Client: The target is a DUF6504 domain-containing protein from Bacillota, possibly just one domain of it: MGLVDQPVQAWADAQGRPAAFLWRGVRRRVVEILDEWRELGRWWEGDPPEERYVYRVRTEDGGVYEIEYRRPAGRWFLYKVWD

The starting binder is a nanobody: QVQLVESGGGLVQAGGSLRLSCAASRRSSNIGHMAWFRQAPGKEREFVAKISVKDGSTTYGDSVKGRFTISRDKGKNTVYLQMDSLKPEDTAVYYCAAILSNPNRHRGLYRYYWGQGTQVTVSS

Here is the predicted structure of the unmutated complex.
Amino acid sequence: MGLVDQPVQAWADAQGRPAAFLWRGVRRRVVEILDEWRELGRWWEGDPPEERYVYRVRTEDGGVYEIEYRRPAGRWFLYKVWD
Amino acid sequence: QVQLVESGGGLVQAGGSLRLSCAASRRSSNIGHMAWFRQAPGKEREFVAKISVKDGSTTYGDSVKGRFTISRDKGKNTVYLQMDSLKPEDTAVYYCAAILSNPNRHRGLYRYYWGQGTQVTVSS
């Protein structure tokens, strides 16, 4: 498990889910979304400043990644590389 | 992953009542809280109510205190929202959420799984 937490260029489908991203010079096409969730603070105790839409994805070369869209900034990050 | 399905929405006159239900697609010991949120057109999502799975304690948004009651079935991944004394301003899509017990250790954020929502419309 490799924690990356870096901005990445990504392309979304019509539903806003990740379709591809550029990592280490390679465009990696998403072939499956394995899980998706949101991460945010304790919403009931205050106004959270950021919401992260997190996707665990499989790419066509077999890699597994966690990639996220951060709001309100509107930026994609590669959070984690599996294996 | 957790899939949540809301039901019980509809059209009701002001002063009336509705009961919303939310069922999780799987049982998980990782769920620490279940909650309801709502979003009216053109407005930010608003916290409505939360219930702790561990001890049953509840928290309510100020706009619904005294009128709404959150509850859950013991031993089931089902949560309910009883909505009484409904007002036109309660009109919104209501979303169920399951919130995992433990935050992400690296950044202290909680994982939320969300339903697709159920429409509640309160006519004046």

How does it sit on the target?

Consultant: All the structures and binding effects here are computed, not measured. Numbering runs sequentially along each chain rather than by an antibody scheme.

The binder's CDR3 lies along a target strand, with Y110 and Y112 forming backbone hydrogen bonds to target L40 and R38. Binder R111 and Y113 lie against target W37, while R107 reaches target E39 and E68. Binder F37, R45, F47, K50 and I99 gather around the target's loop tryptophans, W43 and W44.

Client: Taking that as the parent, predict how the binder mutations R107D+Y112D affect complex formation. R107 forms salt bridges with target E39 and E68, and Y112 rests on target R38 and L40.

Consultant: Complex formation is predicted to be strongly disfavoured. No reliable binding arrangement emerges. Aspartate may repel the glutamates, and losing the ring may cost packing, but the effects cannot be separated.

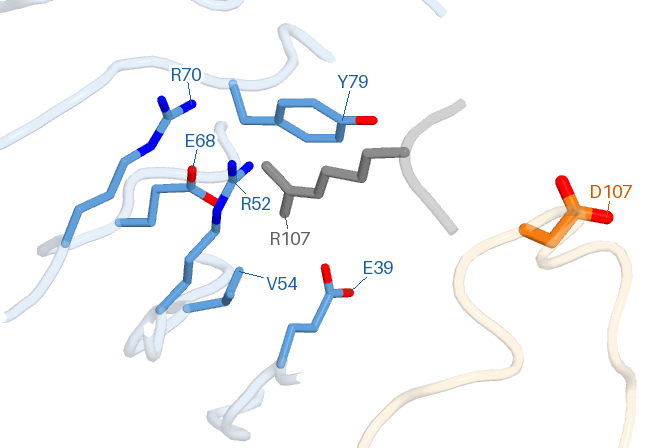
R107D on the parent's pose near target E39, R52 and E68, with the old side chain gray, the new one orange and target residues blue. The close-ups each come from a single predicted structure, whose polar contacts are dashed; the text follows the consensus of the predictions, so the two can differ.

Client: What's the binding verdict on R111A? The arginine lies against target W37, close to the like-charged R56.

Consultant: Unfavourable: much weaker predicted binding. Alanine still touches W37, but binder Y113 loses its packing against target D35. A methyl group probably covers too little of the tryptophan, outweighing any relief from repulsion.

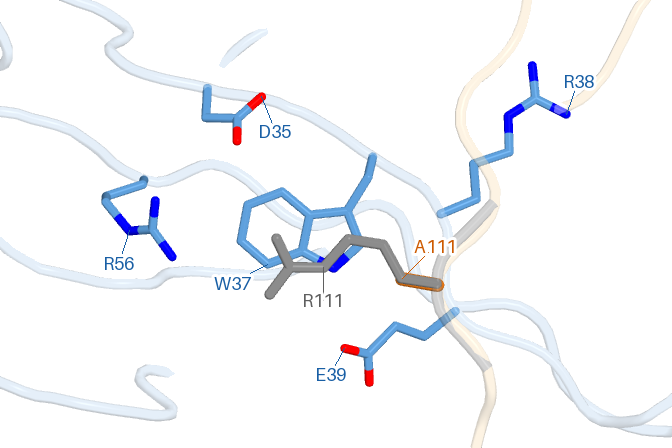
R111A beside target D35, W37 and R56.

Client: Tell me what Y112H does to affinity. Besides contacting target R38 and L40, the tyrosine hydrogen-bonds to the backbone of G41.

Consultant: It leaves predicted affinity about unchanged, so the parent stays. Histidine keeps the backbone pairing and the packing on R38 and L40, and hydrogen-bonds to target W43. Another polar ring seems an adequate substitute.

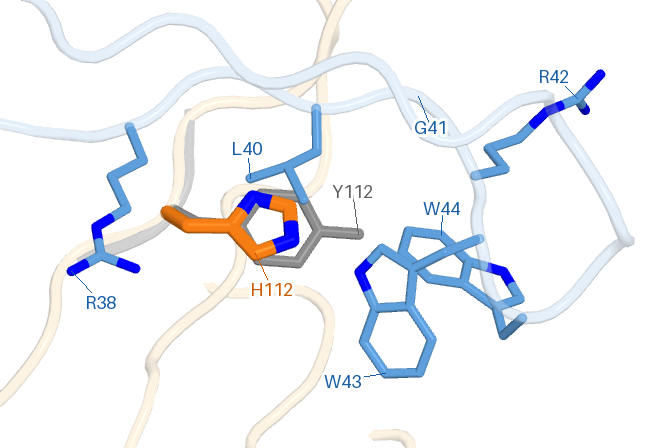
Y112H among target R38, L40, G41 and W43.

Client: How does H106Y+R111E affect complex formation? H106 touches target L3, and R111 covers target W37.

Consultant: It is predicted to be strongly disfavoured, with no dependable pose. Glutamate might seem a match for target R56, but the acidic D35 and E39 are also nearby and could repel it. H106Y may contribute too.

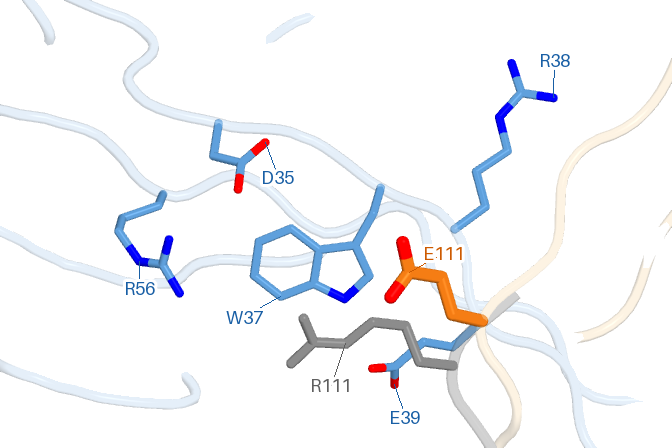
R111E with target D35, W37, E39 and R56.

Client: What's the verdict on Y112F, which removes the hydroxyl from the tyrosine that bonds to target G41?

Consultant: Unfavourable: weaker modelled binding. Phenylalanine keeps the backbone pairing and contacts target R38, L40, W43 and W44, while binder R45 and I99 lose their tryptophan contacts. Since histidine is tolerated, a side-chain hydrogen bond probably matters here.

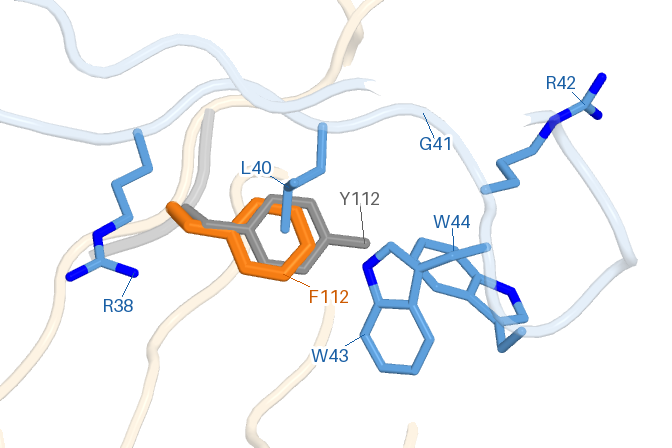
Y112F among target L40, G41, W43 and W44.

Client: What does R107A+L109I do to affinity? R107 pairs with target E39 and E68, and L109 lies against target E39, L40 and R52.

Consultant: It lowers predicted affinity. Alanine makes no lasting contact, and isoleucine retains only E39. Binder N104 and H106 let go of target Y79 and L3, though R105 gains contact with Y79. Lost salt bridges, reduced packing or both could be responsible.

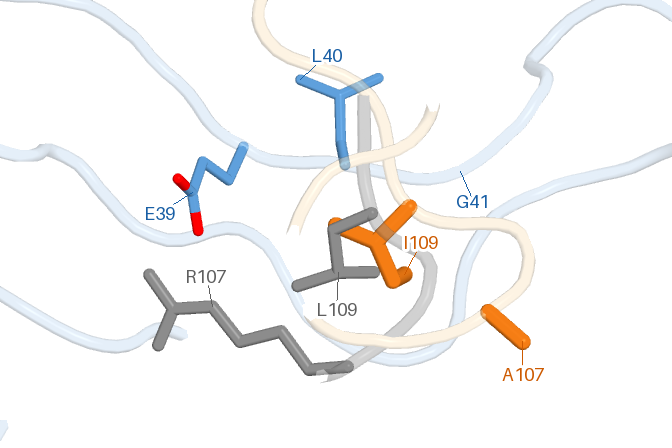
R107A+L109I near target E39, L40 and G41, with the parent laid onto the mutant's pose.

Client: Predict the effect of K50V on complex formation. This CDR2 lysine leans on target W44.

Consultant: Complex formation is predicted to be disfavoured. Valine still touches W44, and binder H33 joins it, so the contacts do not explain the loss.

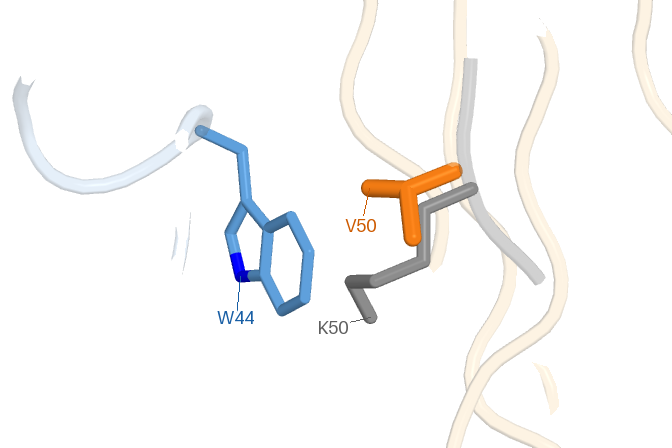
K50V beside target W44.

Client: What's the verdict on I99L+R111F? I99 sits against target W44, and R111 against target W37.

Consultant: Unfavourable: binding is expected to be far weaker, and the mutant has no well-defined pose. Phenylalanine lacks arginine's polar groups and leucine branches differently from isoleucine, so either might spoil the fit.

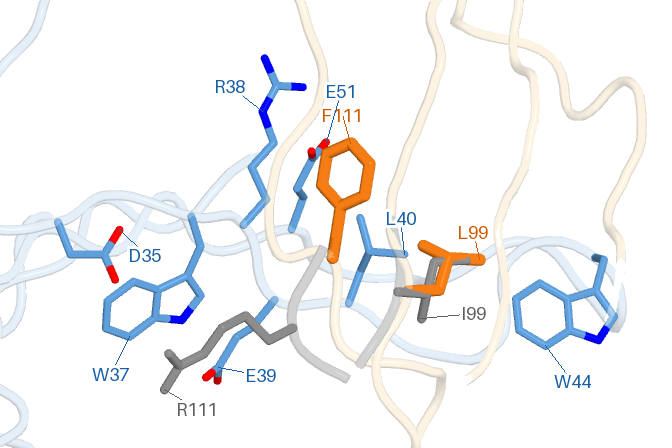
I99L+R111F on the parent's pose near target W37 and W44.

Client: Tell me what Y112F+Y113L does to affinity. Y112 contacts target R38, L40 and G41, while Y113 hydrogen-bonds to target D35 and rests on W37.

Consultant: It sharply lowers predicted affinity, leaving no trustworthy pose. Y112F alone is less damaging, which suggests that losing the ring and hydroxyl at 113 adds to the harm.

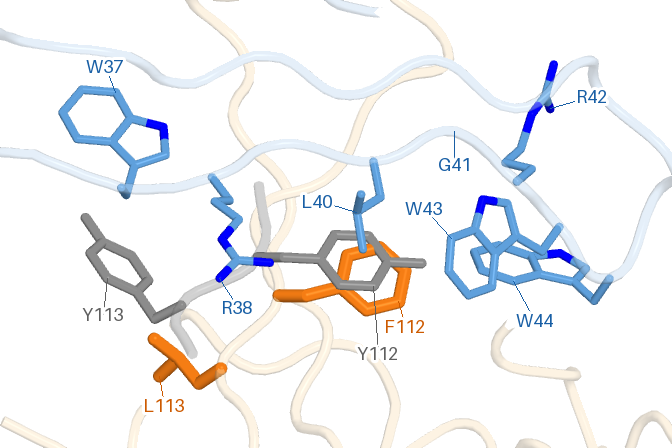
Y112F+Y113L with target W37, R38, L40 and G41.

Client: How does I99E affect complex formation? It puts a charge where isoleucine touches target W44.

Consultant: Complex formation is predicted to be favoured, and this mutant becomes the parent. E99 forms a salt bridge with target R42. Binder K50 leaves W44 to pair with target E45, although it also nears R42, and binder F37 picks up W44. The new charge pairs plausibly outweigh the losses, which include the contacts of binder N104 and H106.

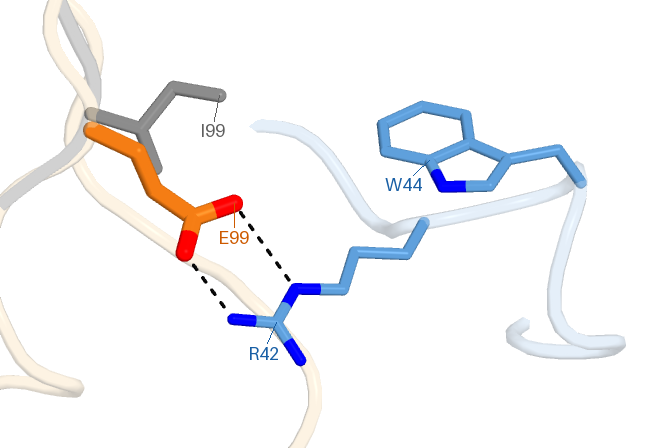
I99E beside target R42 and W44.

Client: In this parent, R105 forms salt bridges with target E39, E66 and E68 and lies against V54 and Y79. G108 only grazes the target around G41 and D47. What's the verdict on R105Y+G108N?

Consultant: Indifferent: no real change in predicted binding, so neither mutation is kept. Neither new residue holds a steady contact, but binder R107 now pairs with target E39 and may compensate.

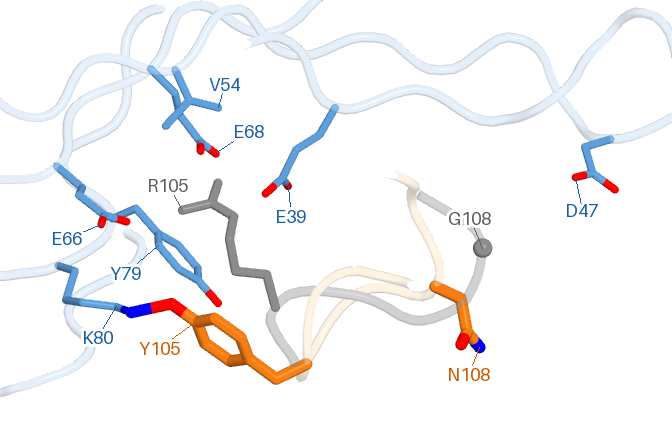
R105Y+G108N near target E39, D47, E66 and E68.

Client: What does L109Y+Y110S do to affinity? L109 touches target L40 and R52, while Y110 pairs with the L40 backbone and lies against target R42.

Consultant: It greatly lowers computed affinity, and no convincing pose remains. Tyrosine may crowd position 109, or serine may leave R42 uncovered and loosen the backbone pairing.

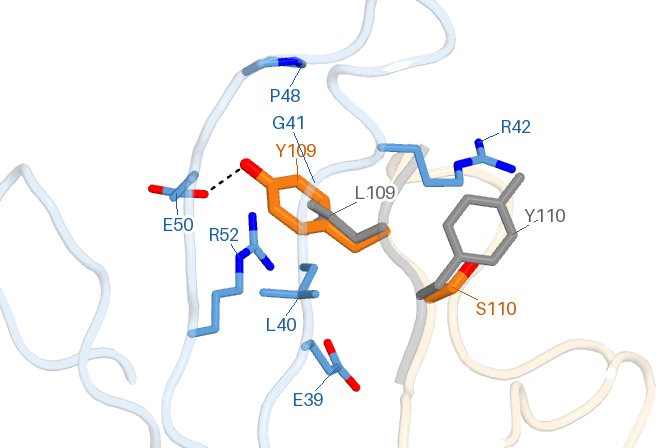
L109Y+Y110S among target L40, R42 and R52.

Client: Predict complex formation for P103G+R105S. P103 has no steady partner, and R105 engages target E39, E66 and E68.

Consultant: It is predicted to be essentially unaffected, and the parent stays. Neither new residue engages the target, but binder R111 gains a salt bridge to E39. Again, another arginine seems to cover for R105.

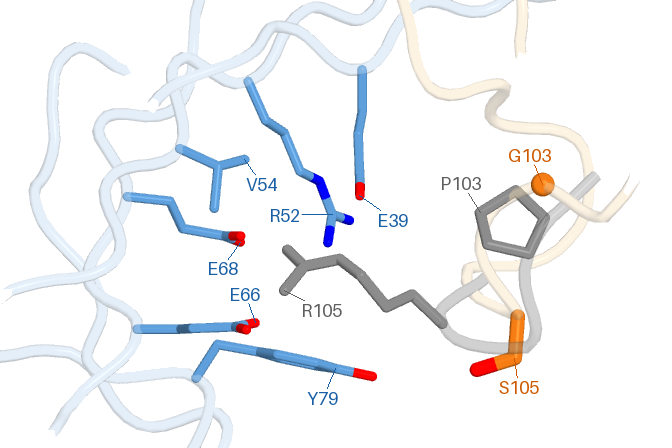
P103G+R105S near target E39, E66, E68 and Y79.

Client: What's the verdict on G108A+Y113N? G108 brushes target L40, G41, R42 and D47, and Y113 holds target D35 and W37.

Consultant: Unfavourable: much weaker predicted binding. Alanine brushes the same residues as glycine, but asparagine loses the tyrosine's contacts. Binder R111 pairs with D35, and binder R45 loses its salt bridge to target E51. Y113N is the likelier cause, though it is not isolated.

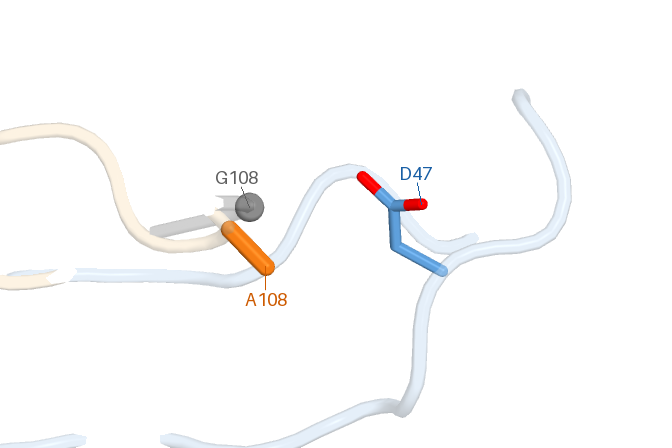
G108A beside target D47.

Client: Tell me what T59S+Y113N does to affinity. T59, in CDR2, only skims target W44, and Y113 contacts target D35 and W37.

Consultant: It lowers predicted affinity greatly. Neither new residue keeps a stable contact. Every mutant replacing Y113 fares badly, suggesting that its reach and aromatic surface matter, although each carries another mutation.

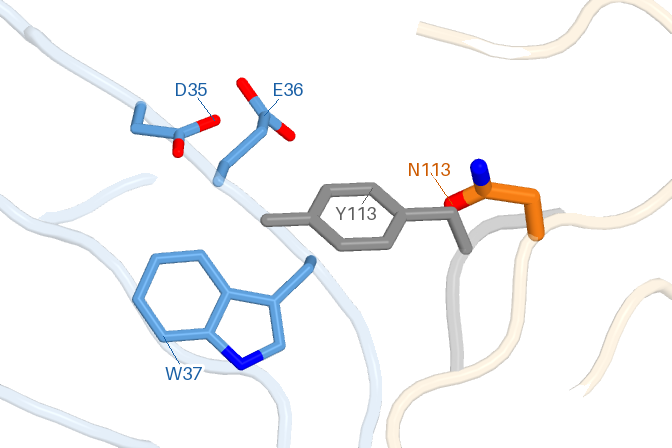
Y113N with target D35, E36 and W37.

Client: How does T59W+R111H affect complex formation? T59 is at the edge of target W44, and R111 lies on target W37 near R56.

Consultant: Complex formation is predicted to be favoured, and both mutations are kept. Histidine packs against W37 and hydrogen-bonds to it, without the like-charge contact with R56. W59 has no steady target contact, so R111H is the more plausible source of the gain, but no mutant separates them.

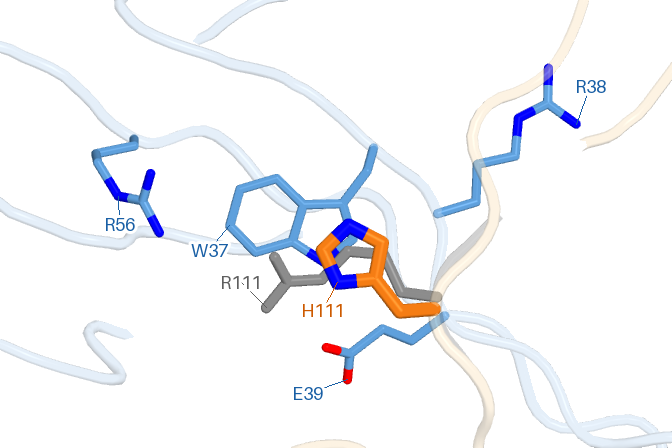
R111H beside target W37 and R56.

Client: Which design is best overall?

Consultant: The one carrying T59W+I99E+R111H: QVQLVESGGGLVQAGGSLRLSCAASRRSSNIGHMAWFRQAPGKEREFVAKISVKDGSTWYGDSVKGRFTISRDKGKNTVYLQMDSLKPEDTAVYYCAAELSNPNRHRGLYHYYWGQGTQVTVSS

It is predicted to bind better than the starting design, with moderate confidence in the modelled interface.

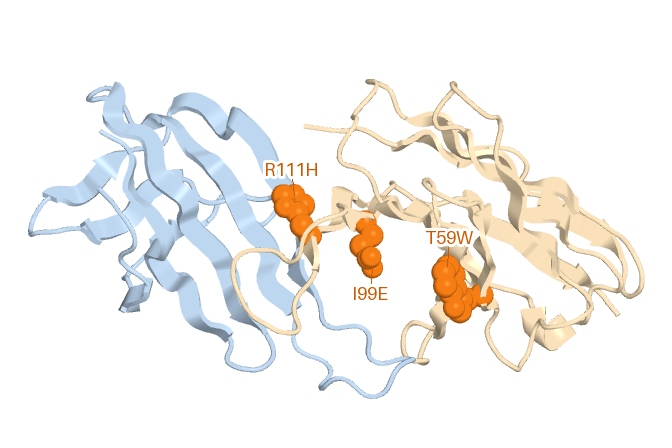
The final complex, with the target pale blue, the binder pale orange and the side chains of T59W+I99E+R111H as orange spheres.

Client: What does this target want from a binder?

Consultant: The predictions favour a CDR3 that runs along the target strand from D35 to L40, paired through the backbone at binder positions 110 and 112. They favour keeping L109 and Y110, a hydrogen-bonding ring such as tyrosine or histidine at 112, and tyrosine at 113 against target D35 and W37. Position 111 appears to need a side chain that covers W37 and can donate a hydrogen bond, with histidine in the best design.

Around the target's loop, they favour glutamate at binder 99 facing R42, lysine at 50 facing E45, and the framework aromatics F37 and F47 against the tryptophans. The target's acidic patch of E39, E66 and E68 seems to suit a nearby arginine, though R105 is dispensable when another reaches E39.

The predictions argue against alanine at 111, phenylalanine at 112 and valine at 50. On the less direct evidence of paired mutations, they also discourage replacing Y110 or Y113, or placing acidic residues at 107, 111 or 112.